# Editing a nanobody against a bacterial protein

Our target is a bacterial pyridoxamine 5'-phosphate oxidase N-terminal domain-containing protein.

Target sequence: MSVAELDRHRYLCLATVRRNGSEVRTPVWFASADGKLYVFSAGNSGKVKRLRHSSRARVAPCDARGGVRGDWREVTARVVTDRRLIERAHDALRAKYGWQLRILDLFARLAGRIERRAWIEIE

Starting nanobody, numbered sequentially along the chain: EVQLVESGGGLVQPGRSLTLSCAASGFAHIENTMGWYRQAPGKQRELVAAIFERFTKYADSVKGRFTISRDNAKNSIYLQMNSLRPEDTALYYCAALHIHLPTEYWGQGTQVTVSS

Predicted structure:
Amino acid sequence: MSVAELDRHRYLCLATVRRNGSEVRTPVWFASADGKLYVFSAGNSGKVKRLRHSSRARVAPCDARGGVRGDWREVTARVVTDRRLIERAHDALRAKYGWQLRILDLFARLAGRIERRAWIEIE
Amino acid sequence: EVQLVESGGGLVQPGRSLTLSCAASGFAHIENTMGWYRQAPGKQRELVAAIFERFTKYADSVKGRFTISRDNAKNSIYLQMNSLRPEDTALYYCAALHIHLPTEYWGQGTQVTVSS
Repeated sequence: MSVAELDRHRYLCLATVRRNGSEVRTPVWFASADGKLYVFSAGNSGKVKRLRHSSRARVAPCDARGGVRGDWREVTARVVTDRRLIERAHDALRAKYGWQLRILDLFARLAGRIERRAWIEIE
Repeated sequence: EVQLVESGGGLVQPGRSLTLSCAASGFAHIENTMGWYRQAPGKQRELVAAIFERFTKYADSVKGRFTISRDNAKNSIYLQMNSLRPEDTALYYCAALHIHLPTEYWGQGTQVTVSS
């Protein structure tokens, strides 16, 4: 399944790998930019910690509860820190998720949490 | 598993009040935003009110009439709806969204009907 085909889905199931090889699957919001996919999460989340250990991951389209709706694809996922790249990824997510992301951004800014997000580039 | 269960909907006359409740289970994280959305027949789902920590956001159409509140001990949110109008008639949904992990959870909805 191509990046464009994945982007038509509202949710992506992101499987990240523990040190012992087992997977942890979480449904996430995602958007495409420049042929790659972007996700954000808490900087101290389990998925971010696992990605610092191993960039190997798998993705599949899913529903809001994580019920998989397509084939799994092996990918590389890495935390990115380039501010210009993060702004482009954030713009793509705002275009896709609209008011819901704008509400999250509002509360994150008010609570002083927006800078604590980690950004993940996939592929 | 996260579950959201709404209650408190019903049929009421214009000008009256209702209180909606939403009980959440499976949450361990204080960093969740929570809120109420509504959908009238033939219309898109719209924000009514949202809460995160001490911060709130209301739709312009309900400001001054509706109040959202949160009880962390009961893991619940409430919507006090005063001065109800026929245009408030809708299916009201409770929703939760993590501030950093944008996974959405939705309840089944509770119907509010405002009619003479």

Every structure and binding outcome we discuss is computed, not measured.

## Phe52 to Ile and Leu101 to Val

Our first mutant changes the binder's Phe52 to Ile and Leu101 to Val. Phe52, in CDR2, rests against the target's Phe107 and Ala111, while Leu101, in CDR3, only grazes Ser41 and Lys47. Should we adopt both edits, the target is predicted to be held far more weakly. No reliable pose emerges, and we cannot apportion the blame. The start remains our template, the best design so far.

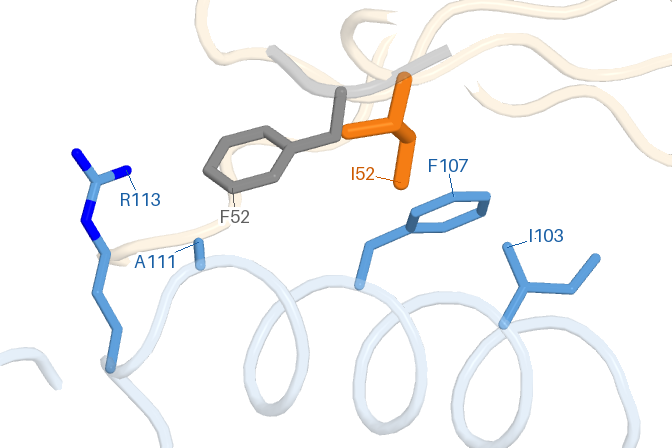
Phe52 to Ile near Phe107, Ala111 and Arg113, with the old side chain gray, the new orange and target residues blue. The close-ups each come from a single predicted structure, whose polar contacts are dashed; the text goes by what most predictions agree on, which may be fewer bonds.

## Phe52 to Leu

Now we change only Phe52 to Leu, replacing that same ring. Due to this edit, the modelled interaction is severely undermined, and the binder has no convincing placement. Leucine is hydrophobic too, so the ring's size and flat shape probably matter.

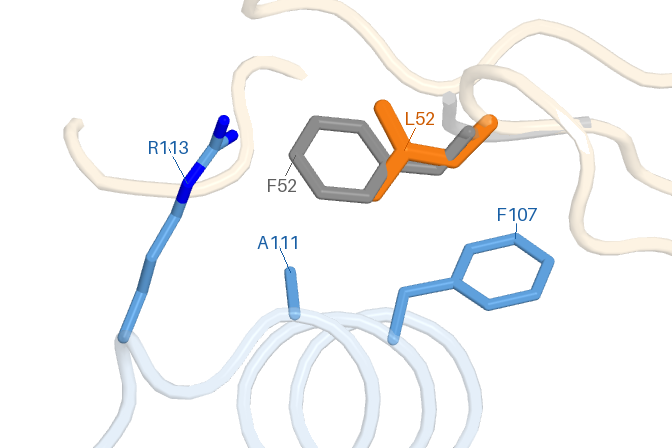
Phe52 to Leu, with target Phe107, Ala111 and Arg113.

## Lys57 to Val

Further along CDR2, Lys57 lies against the target's Leu106 and Phe107. With valine in its place, we expect the target to be engaged about as well as by the template, which we keep. Valine still touches Phe107, suggesting that lysine's charge and reach are dispensable.

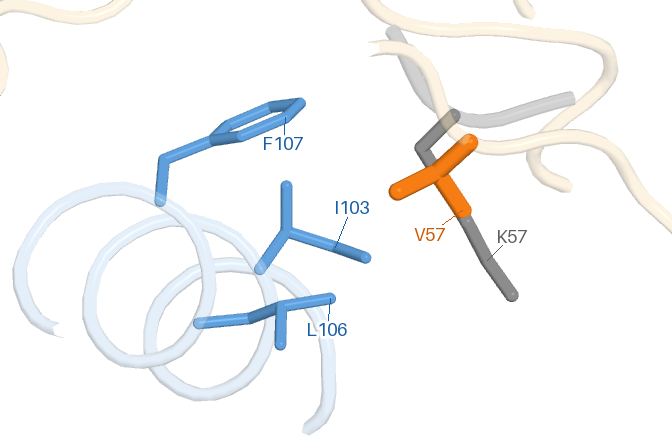
Lys57 to Val, with target Ile103, Leu106 and Phe107.

## Phe55 to Ile

Phe55, also in CDR2, covers the target's helical residues Phe107, Leu110 and Ala111. For the Phe55 to Ile mutant, predicted affinity is lower than the template's. We have no trustworthy pose, but a smaller, branched side chain may cover this patch less well.

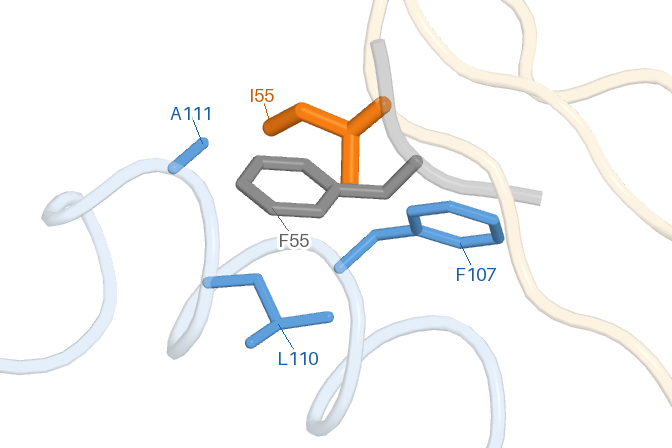
Phe55 to Ile, with target Phe107, Leu110 and Ala111.

## Glu104 to His

In CDR3, Glu104 forms a salt bridge with the target's Arg10 and hydrogen bonds with Tyr11 and Gln100. Given Glu104 to His, we would expect diminished binding. The new geometry is uncertain; perhaps histidine's ring cannot reproduce those polar contacts.

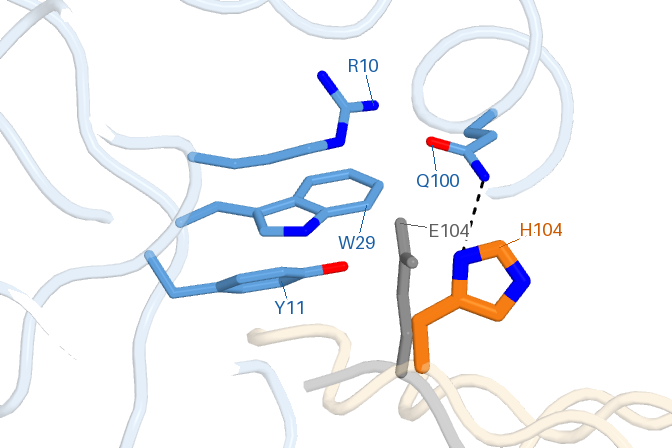
Glu104 to His, with target Arg10, Tyr11, Trp29 and Gln100.

## Glu31 to Arg and Leu97 to Asp

Glu31, in CDR1, pairs with the target's Arg113, and Leu97, in CDR3, leans on its Trp29 and Leu104. Should the binder carry Glu31 to Arg and Leu97 to Asp, its predicted affinity falls sharply. No dependable pose results. Charge repulsion is one suspect, and a carboxylate among hydrophobic neighbours is another.

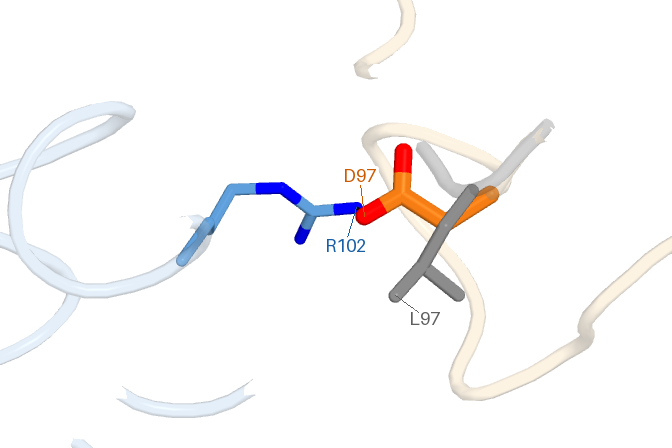
Leu97 to Asp, with the old binder laid onto the new pose and target Arg102 drawn.

## Thr33 to Ile

Thr33, in CDR1, touches the target's Phe107. Should we adopt Thr33 to Ile, the target is predicted to be held more tightly. Isoleucine reaches the target's Ile103 and Leu104 as well, and the binder's His100 gains a hydrogen bond to Arg113. Trading a hydroxyl for more hydrocarbon plausibly suits this oily surface. This mutant becomes our template.

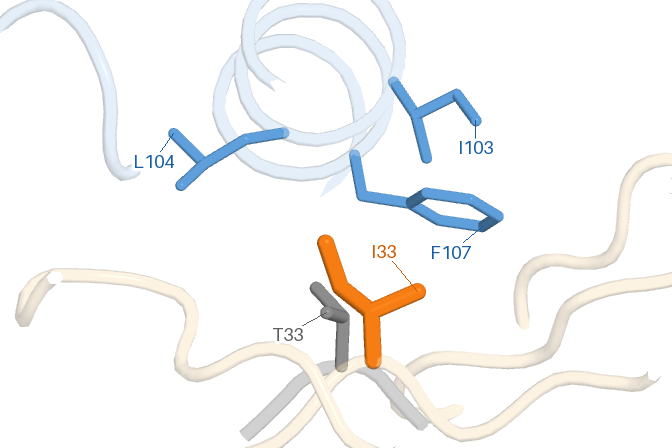
Thr33 to Ile, with target Ile103, Leu104 and Phe107.

## Phe52 to Ser and Pro102 to Val

Next we combine Phe52 to Ser with Pro102 to Val. The template's Phe52 contacts the target's Phe107, Ala111 and Arg113, while Pro102, in CDR3, nestles against Tyr11, Pro27, Val28 and Trp29. Due to these edits, the computed interaction is badly undermined, leaving no credible pose. Losing the ring could suffice, as leucine suggests, so valine's effect is unknown.

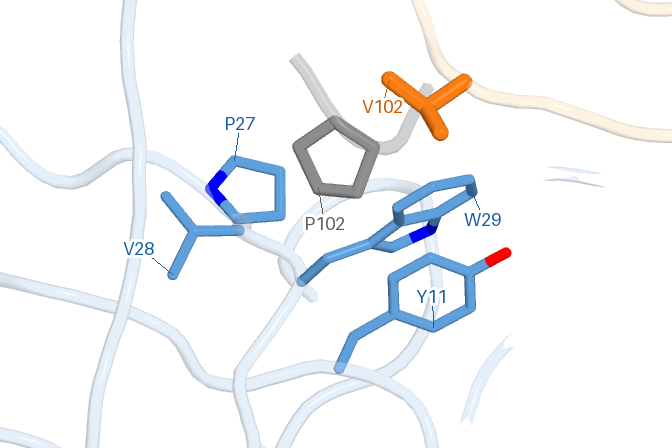
Pro102 to Val, with target Tyr11, Pro27, Val28 and Trp29.

## His100 to Glu

His100, in CDR3, sits against the target's Ala42 and Arg113, hydrogen bonding to the latter. With His100 to Glu in place, the target is predicted to be engaged far better than by the template. Glutamate forms salt bridges with the target's Arg113 and Arg116, and its backbone hydrogen bonds to that of Ala42. A negative charge likely complements this basic neighbourhood. We carry the edit forward.

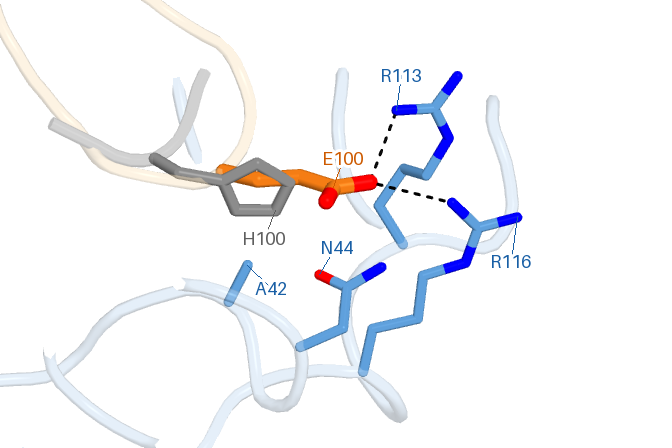
His100 to Glu, with target Ala42, Arg113 and Arg116.

## Ile51 to Phe and Glu104 to Gln

Ile51, in CDR2, merely brushes the target's Phe107, while the template's Glu104 hydrogen bonds to Tyr11, Trp29 and Gln100. For the mutant with Ile51 to Phe and Glu104 to Gln, predicted affinity is higher, and both edits join the template.

Phe51 still makes little contact. Gln104 keeps the bonds to the target's Tyr11 and Gln100, touches Ala64 and adds a backbone hydrogen bond with Arg65. Glutamine may preserve glutamate's reach as histidine does not, but we cannot credit either edit alone.

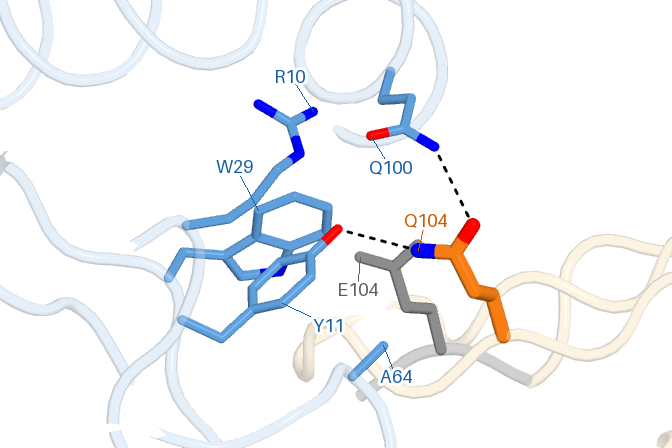
Glu104 to Gln, with target Tyr11, Trp29, Ala64 and Gln100.

## Pro102 to Gly

We return to the binder's Pro102, against the target's Tyr11 and Pro27 through Trp29. Given Pro102 to Gly, we would expect diminished binding. Glycine makes a backbone hydrogen bond to Trp29 but gives up the packing, and the binder's Glu100 loses its bonds to Trp29 and Ser41. Proline probably both fills space and steadies the loop.

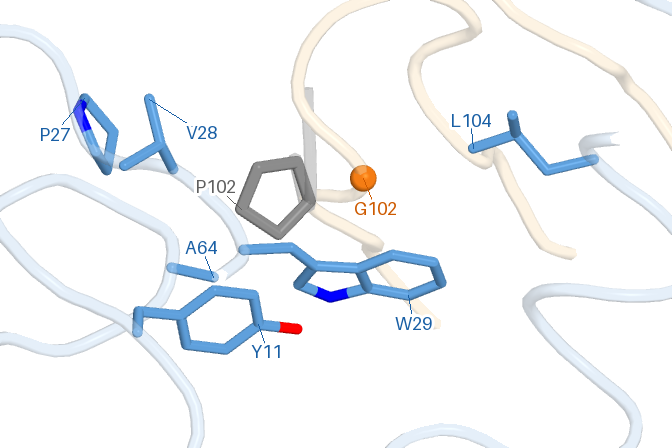
Pro102 to Gly, with target Tyr11, Pro27, Val28 and Trp29.

## Glu53 to Lys

Glu53, in CDR2, forms a salt bridge with the target's Arg113. Should the binder carry Glu53 to Lys, its predicted affinity holds roughly steady, so the template stays. Two positive charges now sit close together, and the contacts do not explain why that is tolerated.

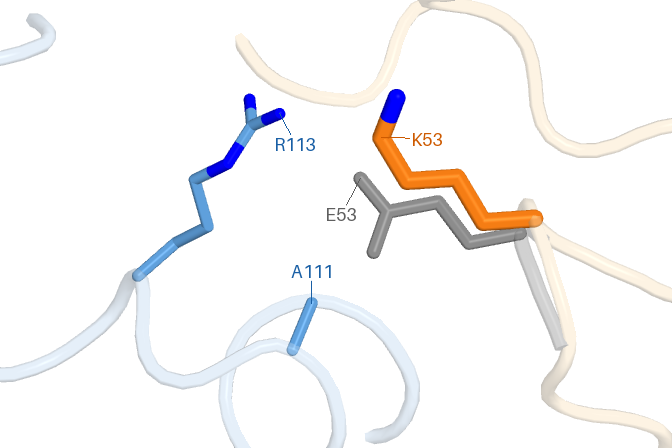
Glu53 to Lys, with target Ala111 and Arg113.

## Phe51 to Ile and Phe52 to Tyr

Here we return Phe51 to Ile and change Phe52 to Tyr. The former skims the target's Phe107; the latter presses on Phe107, Ala111 and Arg113. Should we adopt both, the target is predicted to be held far more weakly.

Tyr52 still touches Phe107 and Ala111 and now hydrogen bonds to Arg113, which loses its salt bridge with the binder's Glu31. The hydroxyl may disturb that arrangement, though the reversal at 51 could contribute.

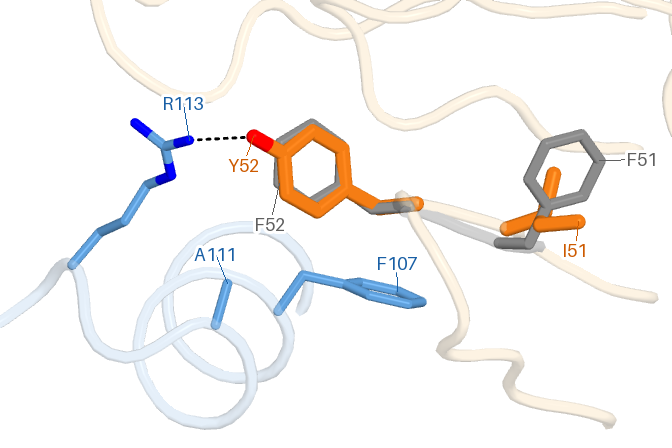
Phe52 to Tyr and Phe51 to Ile, with target Phe107, Ala111 and Arg113.

## Lys57 to Arg and Tyr105 to Thr

This mutant changes Lys57 to Arg, beside the target's Leu106 and Phe107, and Tyr105 to Thr, where CDR3 rests on the target's Arg65. Due to the pair, the modelled interaction is undermined. Arginine keeps lysine's partners, but threonine makes no lasting contact, and the binder's Glu100 lets go of Trp29 and Ser41. Losing tyrosine is a plausible cause, though arginine's bulk may matter too.

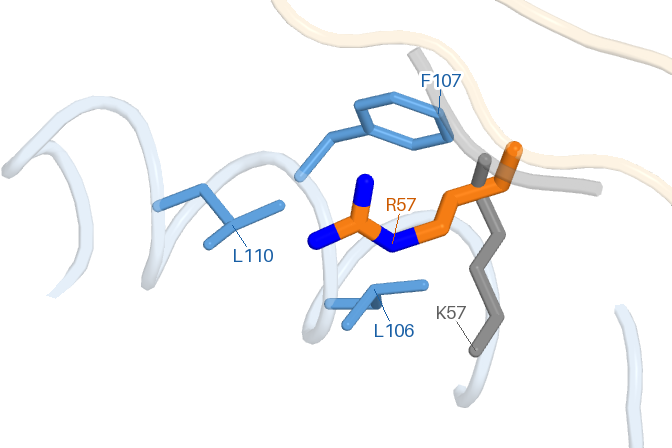
Lys57 to Arg, with target Leu106, Phe107 and Leu110.

## Thr103 to Glu

Thr103, in CDR3, hydrogen bonds to the target's Ala64, backbone to backbone. With Thr103 to Glu in place, predicted engagement is about as good as the template's, and we keep threonine. The bond survives, presumably because it needs no particular side chain.

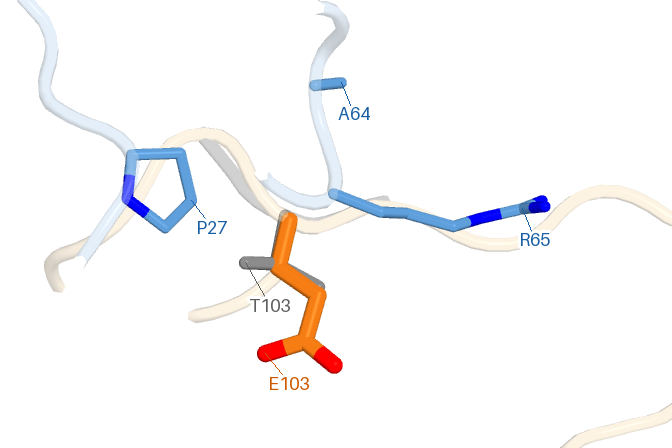
Thr103 to Glu, with target Pro27, Ala64 and Arg65.

## Lys57 to Trp

Now take Lys57 to Trp, where the binder's lysine meets the target's Leu106 and Phe107. This mutant's predicted affinity is lower than the template's. Tryptophan touches the same residues, but the binder's Glu100 loses a salt bridge to the target's Lys47. Unlike compact valine, the large ring may shift how the binder sits.

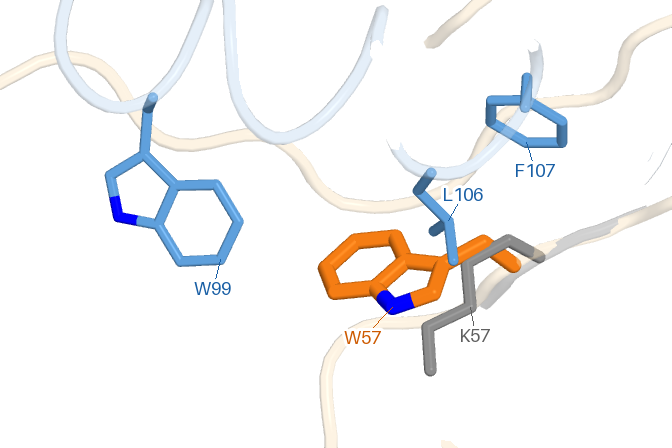
Lys57 to Trp, with target Trp99, Leu106 and Phe107.

## What this target wants

Our best design carries Thr33 to Ile, Ile51 to Phe, His100 to Glu and Glu104 to Gln, and is predicted to bind far better than the start.

Final sequence: EVQLVESGGGLVQPGRSLTLSCAASGFAHIENIMGWYRQAPGKQRELVAAFFERFTKYADSVKGRFTISRDNAKNSIYLQMNSLRPEDTALYYCAALHIELPTQYWGQGTQVTVSS

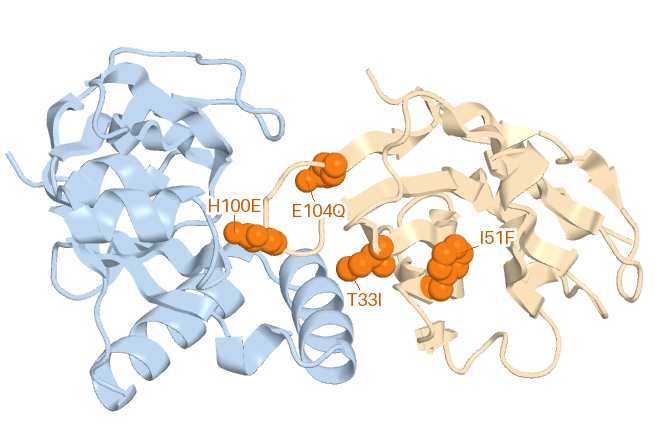
The final complex, with the target pale blue, the binder pale orange and side chains that differ from the start as orange spheres.

The predictions favor hydrophobic cover around the target's Phe107: isoleucine at binder position 33, and phenylalanine at 55 and especially 52. In CDR3 they favor glutamate at 100, which in the final model pairs with the target's Lys47 rather than its earlier arginine partners, and proline at 102. The binder's Gln104 and Phe51 are supported only as a pair, and Tyr105 only tentatively.

They tolerate lysine at binder position 53, valine at 57 and glutamate at 103. They steer us away from aliphatic replacements at 52 and 55, tryptophan at 57, glycine at 102 and histidine at 104. From paired edits alone, they also caution against serine or tyrosine at 52, arginine at 31 and aspartate at 97.